# Design review: a minibinder against a Bacillota plasmid stabilisation system protein

The target was a plasmid stabilisation system protein from Bacillota.

Target sequence: MQLKLSKQAQKYLDSVDSNTRKKLYKALEQLSKLEGNIVKLKGTNNCYRYKIAHYRILFKWDKGDIMITVAEINTRTNIKY

Starting binder: QLRVTIQIIPEGSSPDERLMLIIIAGILPLIMAKRNGLSKSELRRIYKAFDKQFNKVKSKKIKDAKEFFKDYFEIFLQ

Co-folded model of the target and the binder:
């Protein structure tokens, strides 16, 4: 899958600081491949974890319900999945 | 009827990082939904749920970030 950006989308990339831009490109590259970056959580149905930088993204998909939680890696409170 | 629930816990996040996180957090379910054969209307419902999240960020870059996410989402409709 190859991303082709409009001029307006390119303005966003040009406007963010260098560190944020690098993280975004890394995540896009990793997600486009979707190989080994998603871990199924033990003891749950259709609950997955994706890690990028110091964040984790918890993803649960139960038929008609999609739930996404973004938290810092060392934050364990208020995650109920 | 697809329901999308989003919770972003942004301790220490800058506005630029929050916009980035919304983009990344939205791309993942789009990829998973596409791989599992969800319809274009279901993909659009996921897109719209995340598109609203950008409005919660205090940033002058919301429109540009939304356009970035829209451009990425359009790939899934092809």
């Amino acid at each position: 899958m190859q991303l082709k950006l409009s001029k307006q989308a390119q303005k966003y990339l040009d406007s963010v600081d260098s560190n944020t831009r690098k993280k975004l490109y890394k995540a896009l590259e990793q997600l486009s491949k979707l190989e080994g970056n998603i871990v199924k959580l033990k003891g749950t149905n259709n609950c997955y974890r994706y890690k990028i930088a110091h964040y984790r993204i918890l993803f649960k998909w139960d038929k008609g319900d999609i739930m996404i939680t973004v938290a810092e890696i060392n934050t364990r409170t208020n995650i109920k999945y | 009827q697809l329901r999308v629930t989003i919770q972003i816990i942004p301790e220490g996040s800058s506005p630029d990082e929050r916009l980035m996180l919304i983009i990344i957090a939205g791309i993942l379910p789009l990829i998973m939904a596409k791989r599992n054969g969800l319809s274009k209307s279901e993909l659009r419902r996921i897109y719209k749920a995340f598109d609203k999240q950008f409005n919660k960020v205090k940033s002058k870059k919301i429109k540009d970030a939304k356009e970035f996410f829209k451009d990425y989402f359009e790939i899934f409709l092809q």

Every structure and effect reported here was computed, not measured.

## 1. p.Ile23Glu and p.Ile31Val

Applied to the starting binder, p.Ile23Glu and p.Ile31Val were predicted to be severely detrimental to binding. In the binder's first helix, Ile23 had rested against target Tyr12 and Leu24. The pose shifted, and Glu23 hydrogen-bonded to target Ser6 instead. The smaller Val31 kept target Leu34 but lost Leu31. A carboxylate probably suited the hydrophobic patch poorly, though neither edit was tested alone.

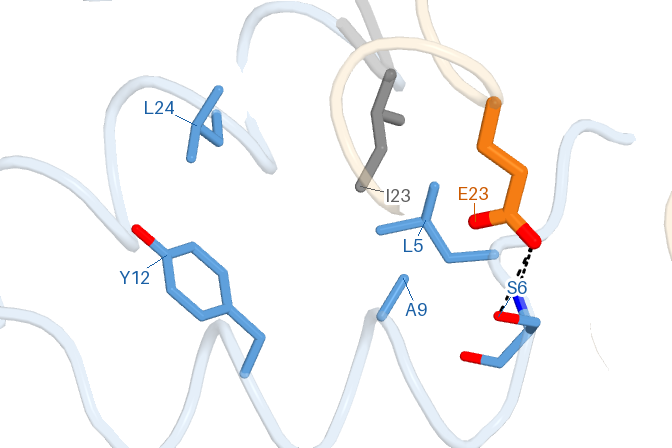
Binder edit p.Ile23Glu, with the old side chain gray, the new one orange, and target residues including Ser6, Tyr12 and Leu24 blue. The close-ups each come from a single predicted structure, whose polar contacts are dashed; the text goes by what most predictions agree on, which may be fewer bonds.

## 2. p.Ile6Val and p.Phe68Met

With p.Ile6Val and p.Phe68Met, affinity was estimated to be lower than that of the incumbent, still the starting binder. Strand position 6 only grazed target Ile68 with either side chain. In the third helix, Phe68 had spanned target Leu5, Ala9, Tyr12, Leu13, Leu24 and Leu28, and methionine missed Leu5 and Leu28. That was the more visible change, but the pairing left the cause open.

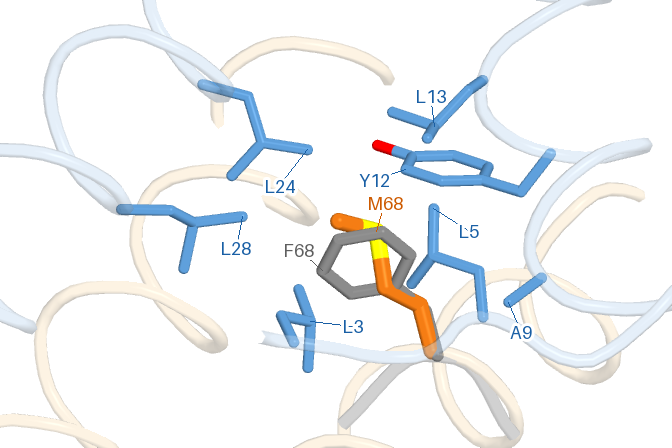
Edit p.Phe68Met among target residues including Leu5, Tyr12 and Leu28.

## 3. p.Arg3Tyr and p.Met20Ser

In the model, p.Arg3Tyr and p.Met20Ser appeared to leave the binder worse at binding. Tyr3 preserved the strand's backbone hydrogen bonds to target Gly64 and Ile66. In the first helix, Met20 had lain across target Thr20, Lys23 and Leu24, whereas serine offered a hydrogen bond to target Tyr12. That was plausibly a poor exchange for a long nonpolar side chain, and binder Glu17 also lost target Tyr55.

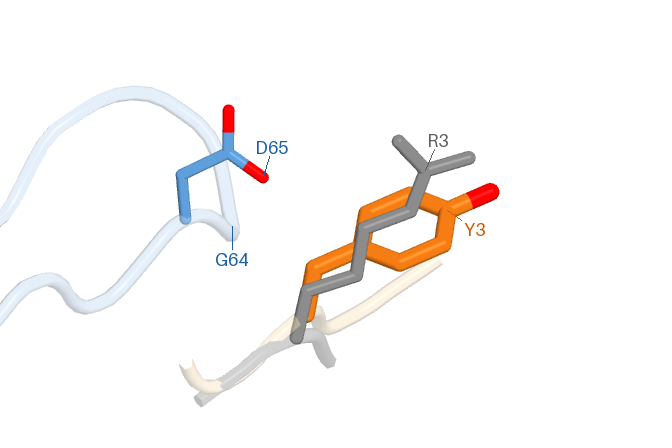
Edit p.Arg3Tyr beside target Gly64 and Asp65.

## 4. p.Leu19Arg and p.Leu21Ala

Together, p.Leu19Arg and p.Leu21Ala were predicted to harm binding greatly. In the incumbent's first helix, Leu19 met target Tyr12, and Leu21 met target Tyr55 and Val70. The mutant could not be placed reliably, so its contacts were unknown. Adding charge at one hydrophobic contact while trimming another may have undermined the helix's seating.

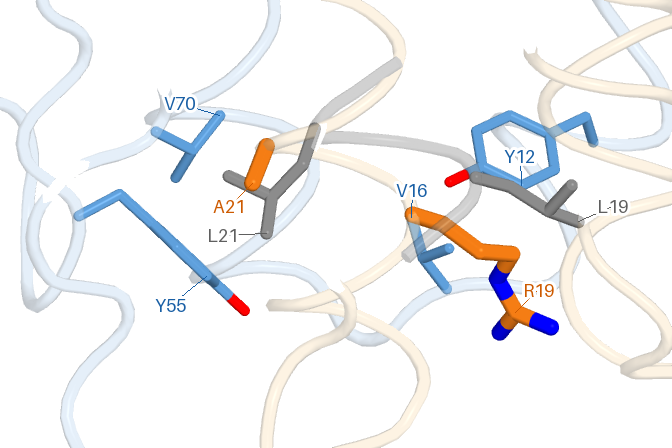
Edits p.Leu19Arg and p.Leu21Ala with target Tyr12, Val16, Tyr55 and Val70.

## 5. p.Phe68Val and p.Tyr72Leu

The mutant carrying p.Phe68Val and p.Tyr72Leu had an estimated affinity close to the incumbent's and was not adopted. Val68 retained only target Ala9 and Tyr12, while Leu72, a helical turn along, kept target Leu28 and gave up Leu3. Binder Lys61 gained contacts with target Tyr12 and Ser15, perhaps compensating. Since valine was tolerated here, reduced packing at position 68 could not by itself explain mutant 2.

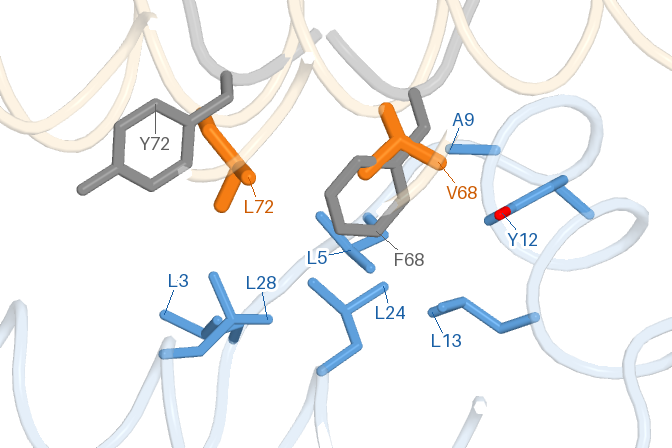
Edits p.Phe68Val and p.Tyr72Leu with target residues including Leu3, Ala9, Tyr12 and Leu28.

## 6. p.Ile6Met and p.Glu11His

As modelled, p.Ile6Met and p.Glu11His appeared to weaken binding. Met6 settled against target Ile68, which isoleucine had only brushed, and loop residue His11 turned a marginal contact with target Glu72 into a backbone hydrogen bond. Elsewhere, binder Gln7 lost target Thr69 and binder Asn36 lost target Trp61, while other packing appeared. The contacts did not explain the decline.

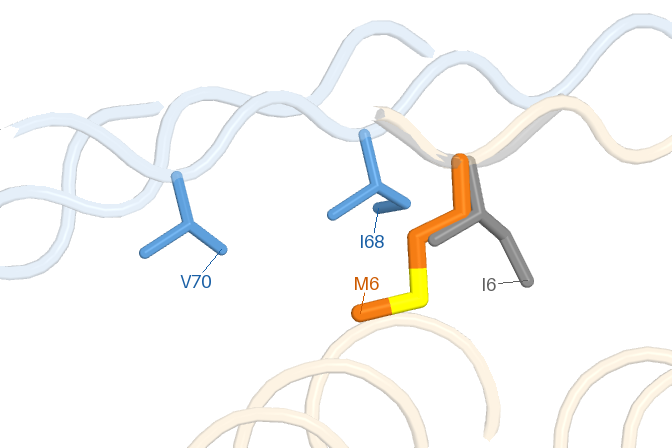
Edit p.Ile6Met next to target Ile68 and Val70.

## 7. p.Arg3Leu and p.Lys61Ile

The edits p.Arg3Leu and p.Lys61Ile were predicted to be highly detrimental to binding. The binder moved, and strand positions 3, 5 and 7 lost backbone hydrogen bonds along target Gly64 to Val70. In the third helix, Lys61 had bonded to the backbone of target Ser15; isoleucine, whose side chain cannot do so, found no stable partner. Disrupted strand pairing probably mattered, although either edit could have triggered it.

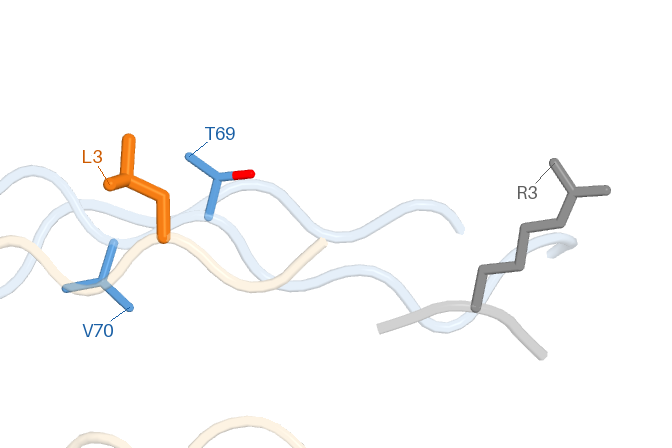
Edit p.Arg3Leu near target Thr69 and Val70, with the old binder laid onto the new pose.

## 8. p.Ile6Val and p.Asp71Glu

Affinity with p.Ile6Val and p.Asp71Glu was estimated to be about level with the incumbent's, so the starting binder stayed. Val6 remained at the fringe of target Ile68. In the third helix, Glu71 kept aspartate's hydrogen bonds to target Ser6 and its contact with Leu5, adding packing against Ser6 and Ala9. Both edits conserved side-chain chemistry, which may be why the outcome changed so little.

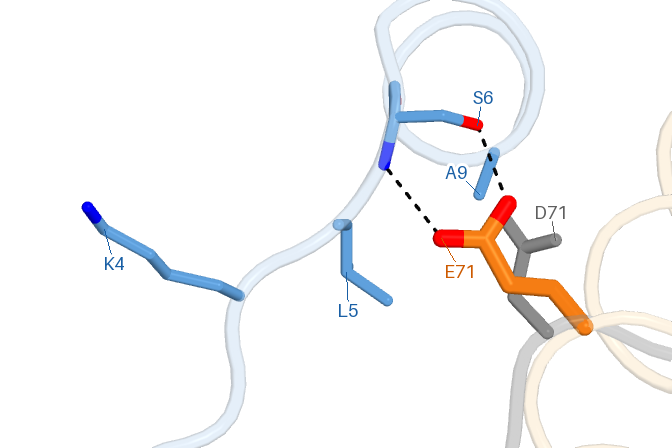
Edit p.Asp71Glu with target Lys4, Leu5, Ser6 and Ala9.

## 9. p.Pro10Ala and p.Ile75Gln

In the model, p.Pro10Ala and p.Ile75Gln appeared to improve binding, and this mutant became the incumbent. Loop residue Pro10 had made no consistent contact, whereas alanine reached target Tyr55. Near the end of the third helix, Ile75 had touched target Met1 and Leu3. Glutamine kept Leu3, lay against target Lys4 and hydrogen-bonded to its backbone. An amide plausibly suited this loop, where backbone groups can be free to pair, but the credit could not be divided between the edits.

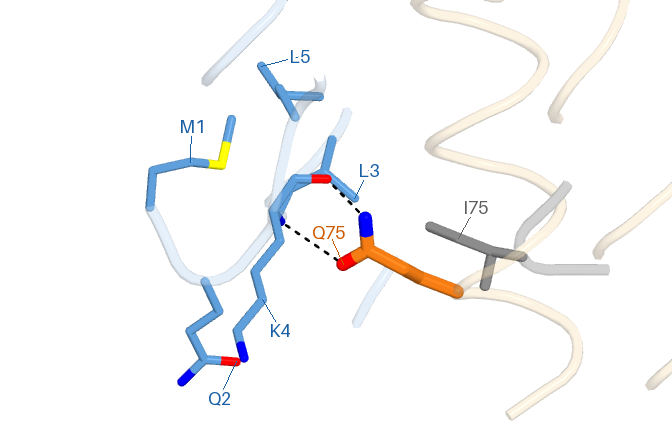
Edit p.Ile75Gln alongside target Met1 through Leu5.

## 10. p.Ile27Thr

On its own, p.Ile27Thr was predicted to benefit binding, and it was carried forward. In the incumbent's first helix, Ile27 contacted target Leu31; threonine contacted both Leu28 and Leu31. Further along, binder Met32 gained target Leu34 and Trp61, and binder Asn36 gained Trp61 as Ala33 lost it. Threonine is branched like isoleucine but smaller, and may have let the helix sit more snugly. No hydrogen bond to the target accounted for the gain.

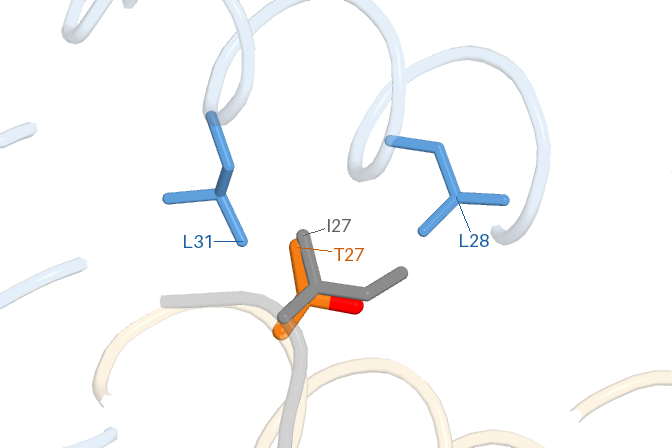
Edit p.Ile27Thr facing target Leu28 and Leu31.

## 11. p.Val4Ala and p.Thr27Trp

With p.Val4Ala and p.Thr27Trp, estimated affinity fell far below the incumbent's. Strand position 4 stayed only marginally in touch with target Ile66. Trp27 still met target Leu28 and Leu31, but the pose changed, separating binder Pro29 from target Phe59 and binder Met32 from target Leu34. The bulky indole probably displaced the helix, consistent with mutant 10, although alanine might also have weakened the strand.

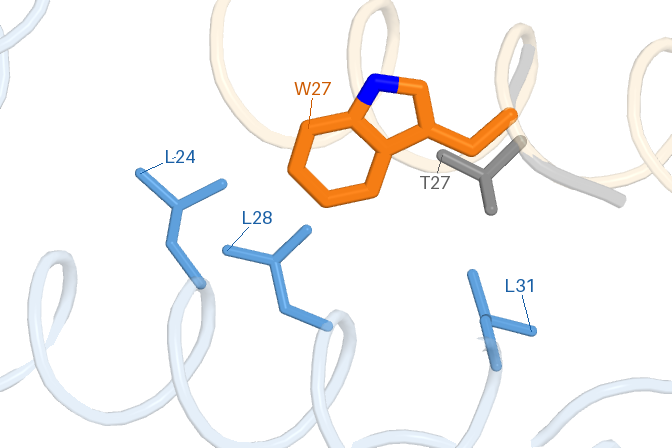
Edit p.Thr27Trp with target Leu24, Leu28 and Leu31.

## 12. p.Arg3Lys and p.Phe68Arg

As modelled, p.Arg3Lys and p.Phe68Arg appeared to leave the binder much worse at binding. Lys3 maintained the backbone pairing but lacked arginine's salt bridge to target Asp65. Arg68 kept only target Tyr12 from the broad, leucine-rich surface that phenylalanine had covered, and binder Lys61 let go of target Ser15. Charge on that hydrophobic surface was a likely liability, with the missing salt bridge possibly adding to it.

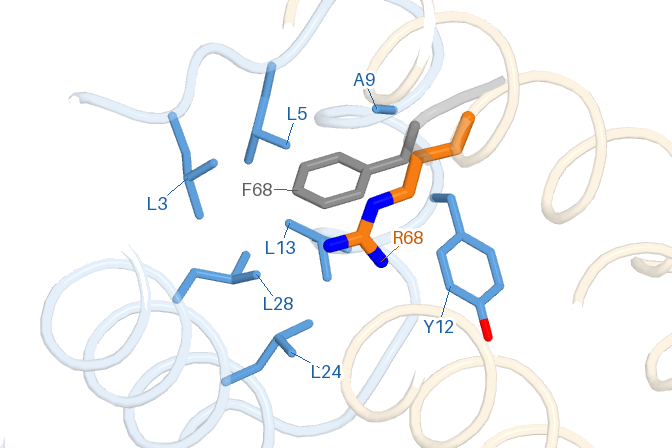
Edit p.Phe68Arg among target residues including Leu5, Tyr12, Leu13 and Leu24.

## 13. p.Ile46Arg and p.Ala65Gly

Applied to the incumbent, p.Ile46Arg and p.Ala65Gly were predicted to damage binding badly. Ile46 in the second helix had leaned on target Ile66, and Ala65 in the third on target Tyr12. No trustworthy arrangement emerged for the mutant. Arginine brought charge to a nonpolar contact and glycine tends to destabilise helices, so either could have been responsible.

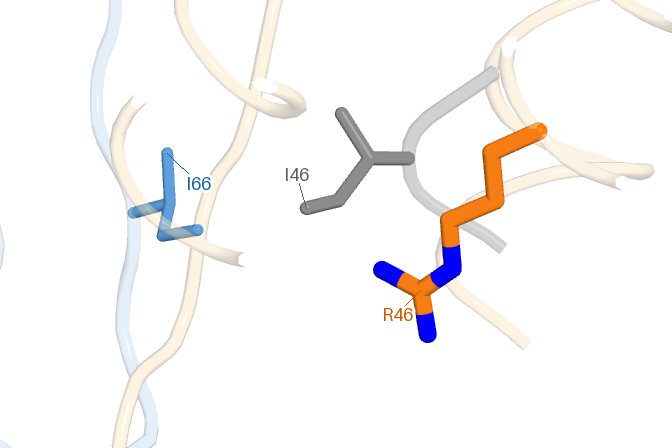
Edit p.Ile46Arg near target Ile66, with the mutant laid onto the earlier design's pose.

## 14. p.Gln7Asn and p.Asp71Glu

The mutant with p.Gln7Asn and p.Asp71Glu was estimated to bind more tightly than the incumbent and replaced it. Asn7 preserved the strand's backbone bonds to target Ile68 and Val70. Glu71 kept the hydrogen bonds to target Ser6, with its packing moving from Leu5 to Ser6. Binder Phe76 gained target Met1, Gln2 and Leu3, suggesting a better-seated helix end. Because p.Asp71Glu had also been part of the neutral mutant 8, the gain could not be assigned to it alone.

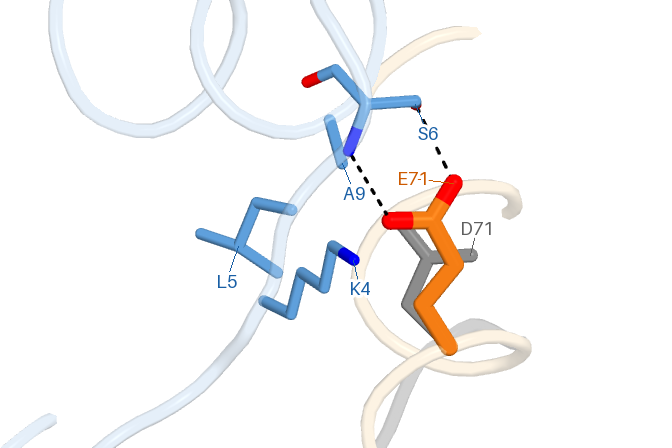
Edit p.Asp71Glu beside target Lys4, Leu5, Ser6 and Ala9.

## 15. p.Asp64Lys

In the model, p.Asp64Lys appeared to make binding weaker. This third-helix position lay against target Lys11 and Tyr12 before and after, but lysine lost aspartate's hydrogen bond to target Gln8. It also put a positive charge beside target Lys11, and both effects probably contributed. Further away, the salt bridge between binder Glu17 and target Lys23 disappeared.

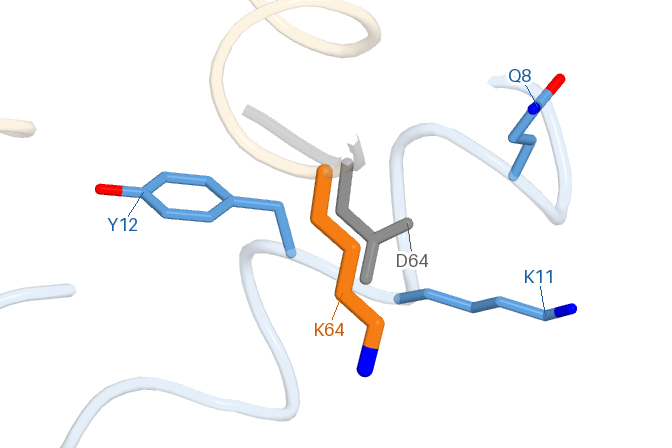
Edit p.Asp64Lys with target Gln8, Lys11 and Tyr12.

## 16. p.Leu21Trp and p.Ala65Met

Combined, p.Leu21Trp and p.Ala65Met were predicted to be strongly detrimental to binding. Trp21 added target Ile52 and Ile57 to leucine's partners, Tyr55 and Val70. Met65 left target Tyr12 for Leu13 and Val16. Meanwhile, binder Glu17 lost its hydrogen bond to target Tyr55, and binder Leu19 lost target Tyr12. The larger side chains may have won their contacts by crowding out their neighbours.

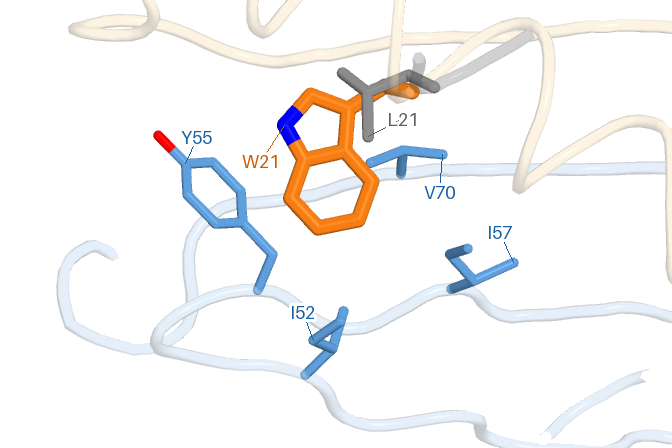
Edit p.Leu21Trp amid target Ile52, Tyr55, Ile57 and Val70.

## 17. p.Gly12Leu and p.Phe68Asp

Affinity with p.Gly12Leu and p.Phe68Asp was estimated to be far lower than the incumbent's. Loop residue Leu12 gained packing and a backbone hydrogen bond with target Glu72, which glycine had scarcely reached. Asp68 bonded to the target backbone from Gln10 to Leu13 but gave up phenylalanine's packing on the target's leucines. Binder Asp64 and Glu67 also lost target Gln8. As with arginine, charge at position 68 seemed the likelier problem.

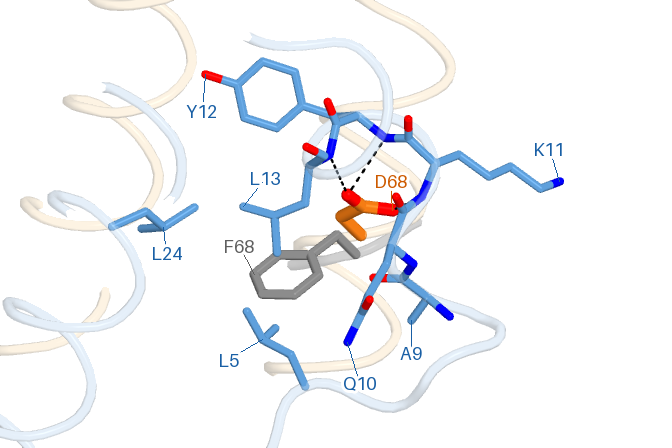
Edit p.Phe68Asp with target residues including Ala9 through Leu13.

## The resulting design

Mutant 14 was the best overall, with predicted binding far better than the starting binder's. It carried p.Gln7Asn, p.Pro10Ala, p.Ile27Thr, p.Asp71Glu and p.Ile75Gln.

Final binder: QLRVTINIIAEGSSPDERLMLIIIAGTLPLIMAKRNGLSKSELRRIYKAFDKQFNKVKSKKIKDAKEFFKEYFEQFLQ

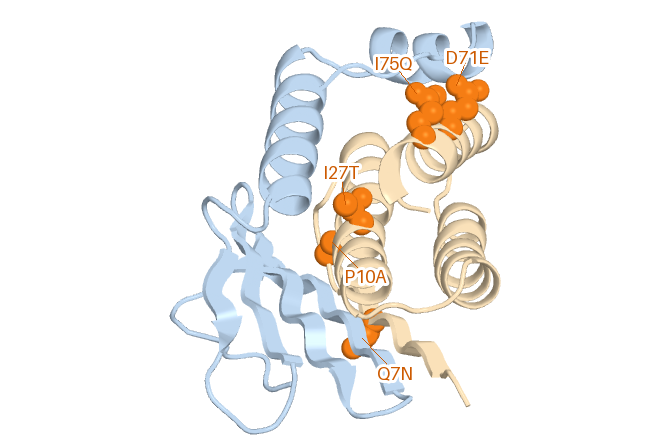
The whole final complex, with the target pale blue, the binder pale orange and side chains that differ from the start as orange spheres.

## What the predictions favored

The predictions favored a binder strand paired with target Gly64 to Val70 through the backbone of positions 3, 5, 7 and 9. Arginine at position 3 added a salt bridge to target Asp65.

In the first helix, they favored nonpolar side chains at 19, 20, 21 and 23, facing target Tyr12, Leu24, Tyr55 and Val70, and a compact threonine at 27, the only improvement isolated by a single edit. Binder Ile24, Leu28, Pro29 and Met32 extended this hydrophobic face but were never varied. In the second helix, Ile46 covered target Ile66.

In the third helix, the preferred pattern was alanine at 65 and an uncharged, hydrophobic residue at 68, where phenylalanine reached furthest and valine was tolerated alongside Leu72. Polar side chains flanked them: binder Lys61, Asp64, Glu71 and Gln75 hydrogen-bonded to target Ser15, Gln8, Ser6 and Lys4, respectively.

The predictions argued against lysine at binder position 64. On the less certain evidence of paired edits, they also disfavored charge at 19, 23, 46 or 68, tryptophan at 21 or 27, very short side chains at 20 or 21, and glycine or methionine at 65. Extra contacts at an edited position were a poor guide to predicted affinity, especially when established contacts nearby were lost.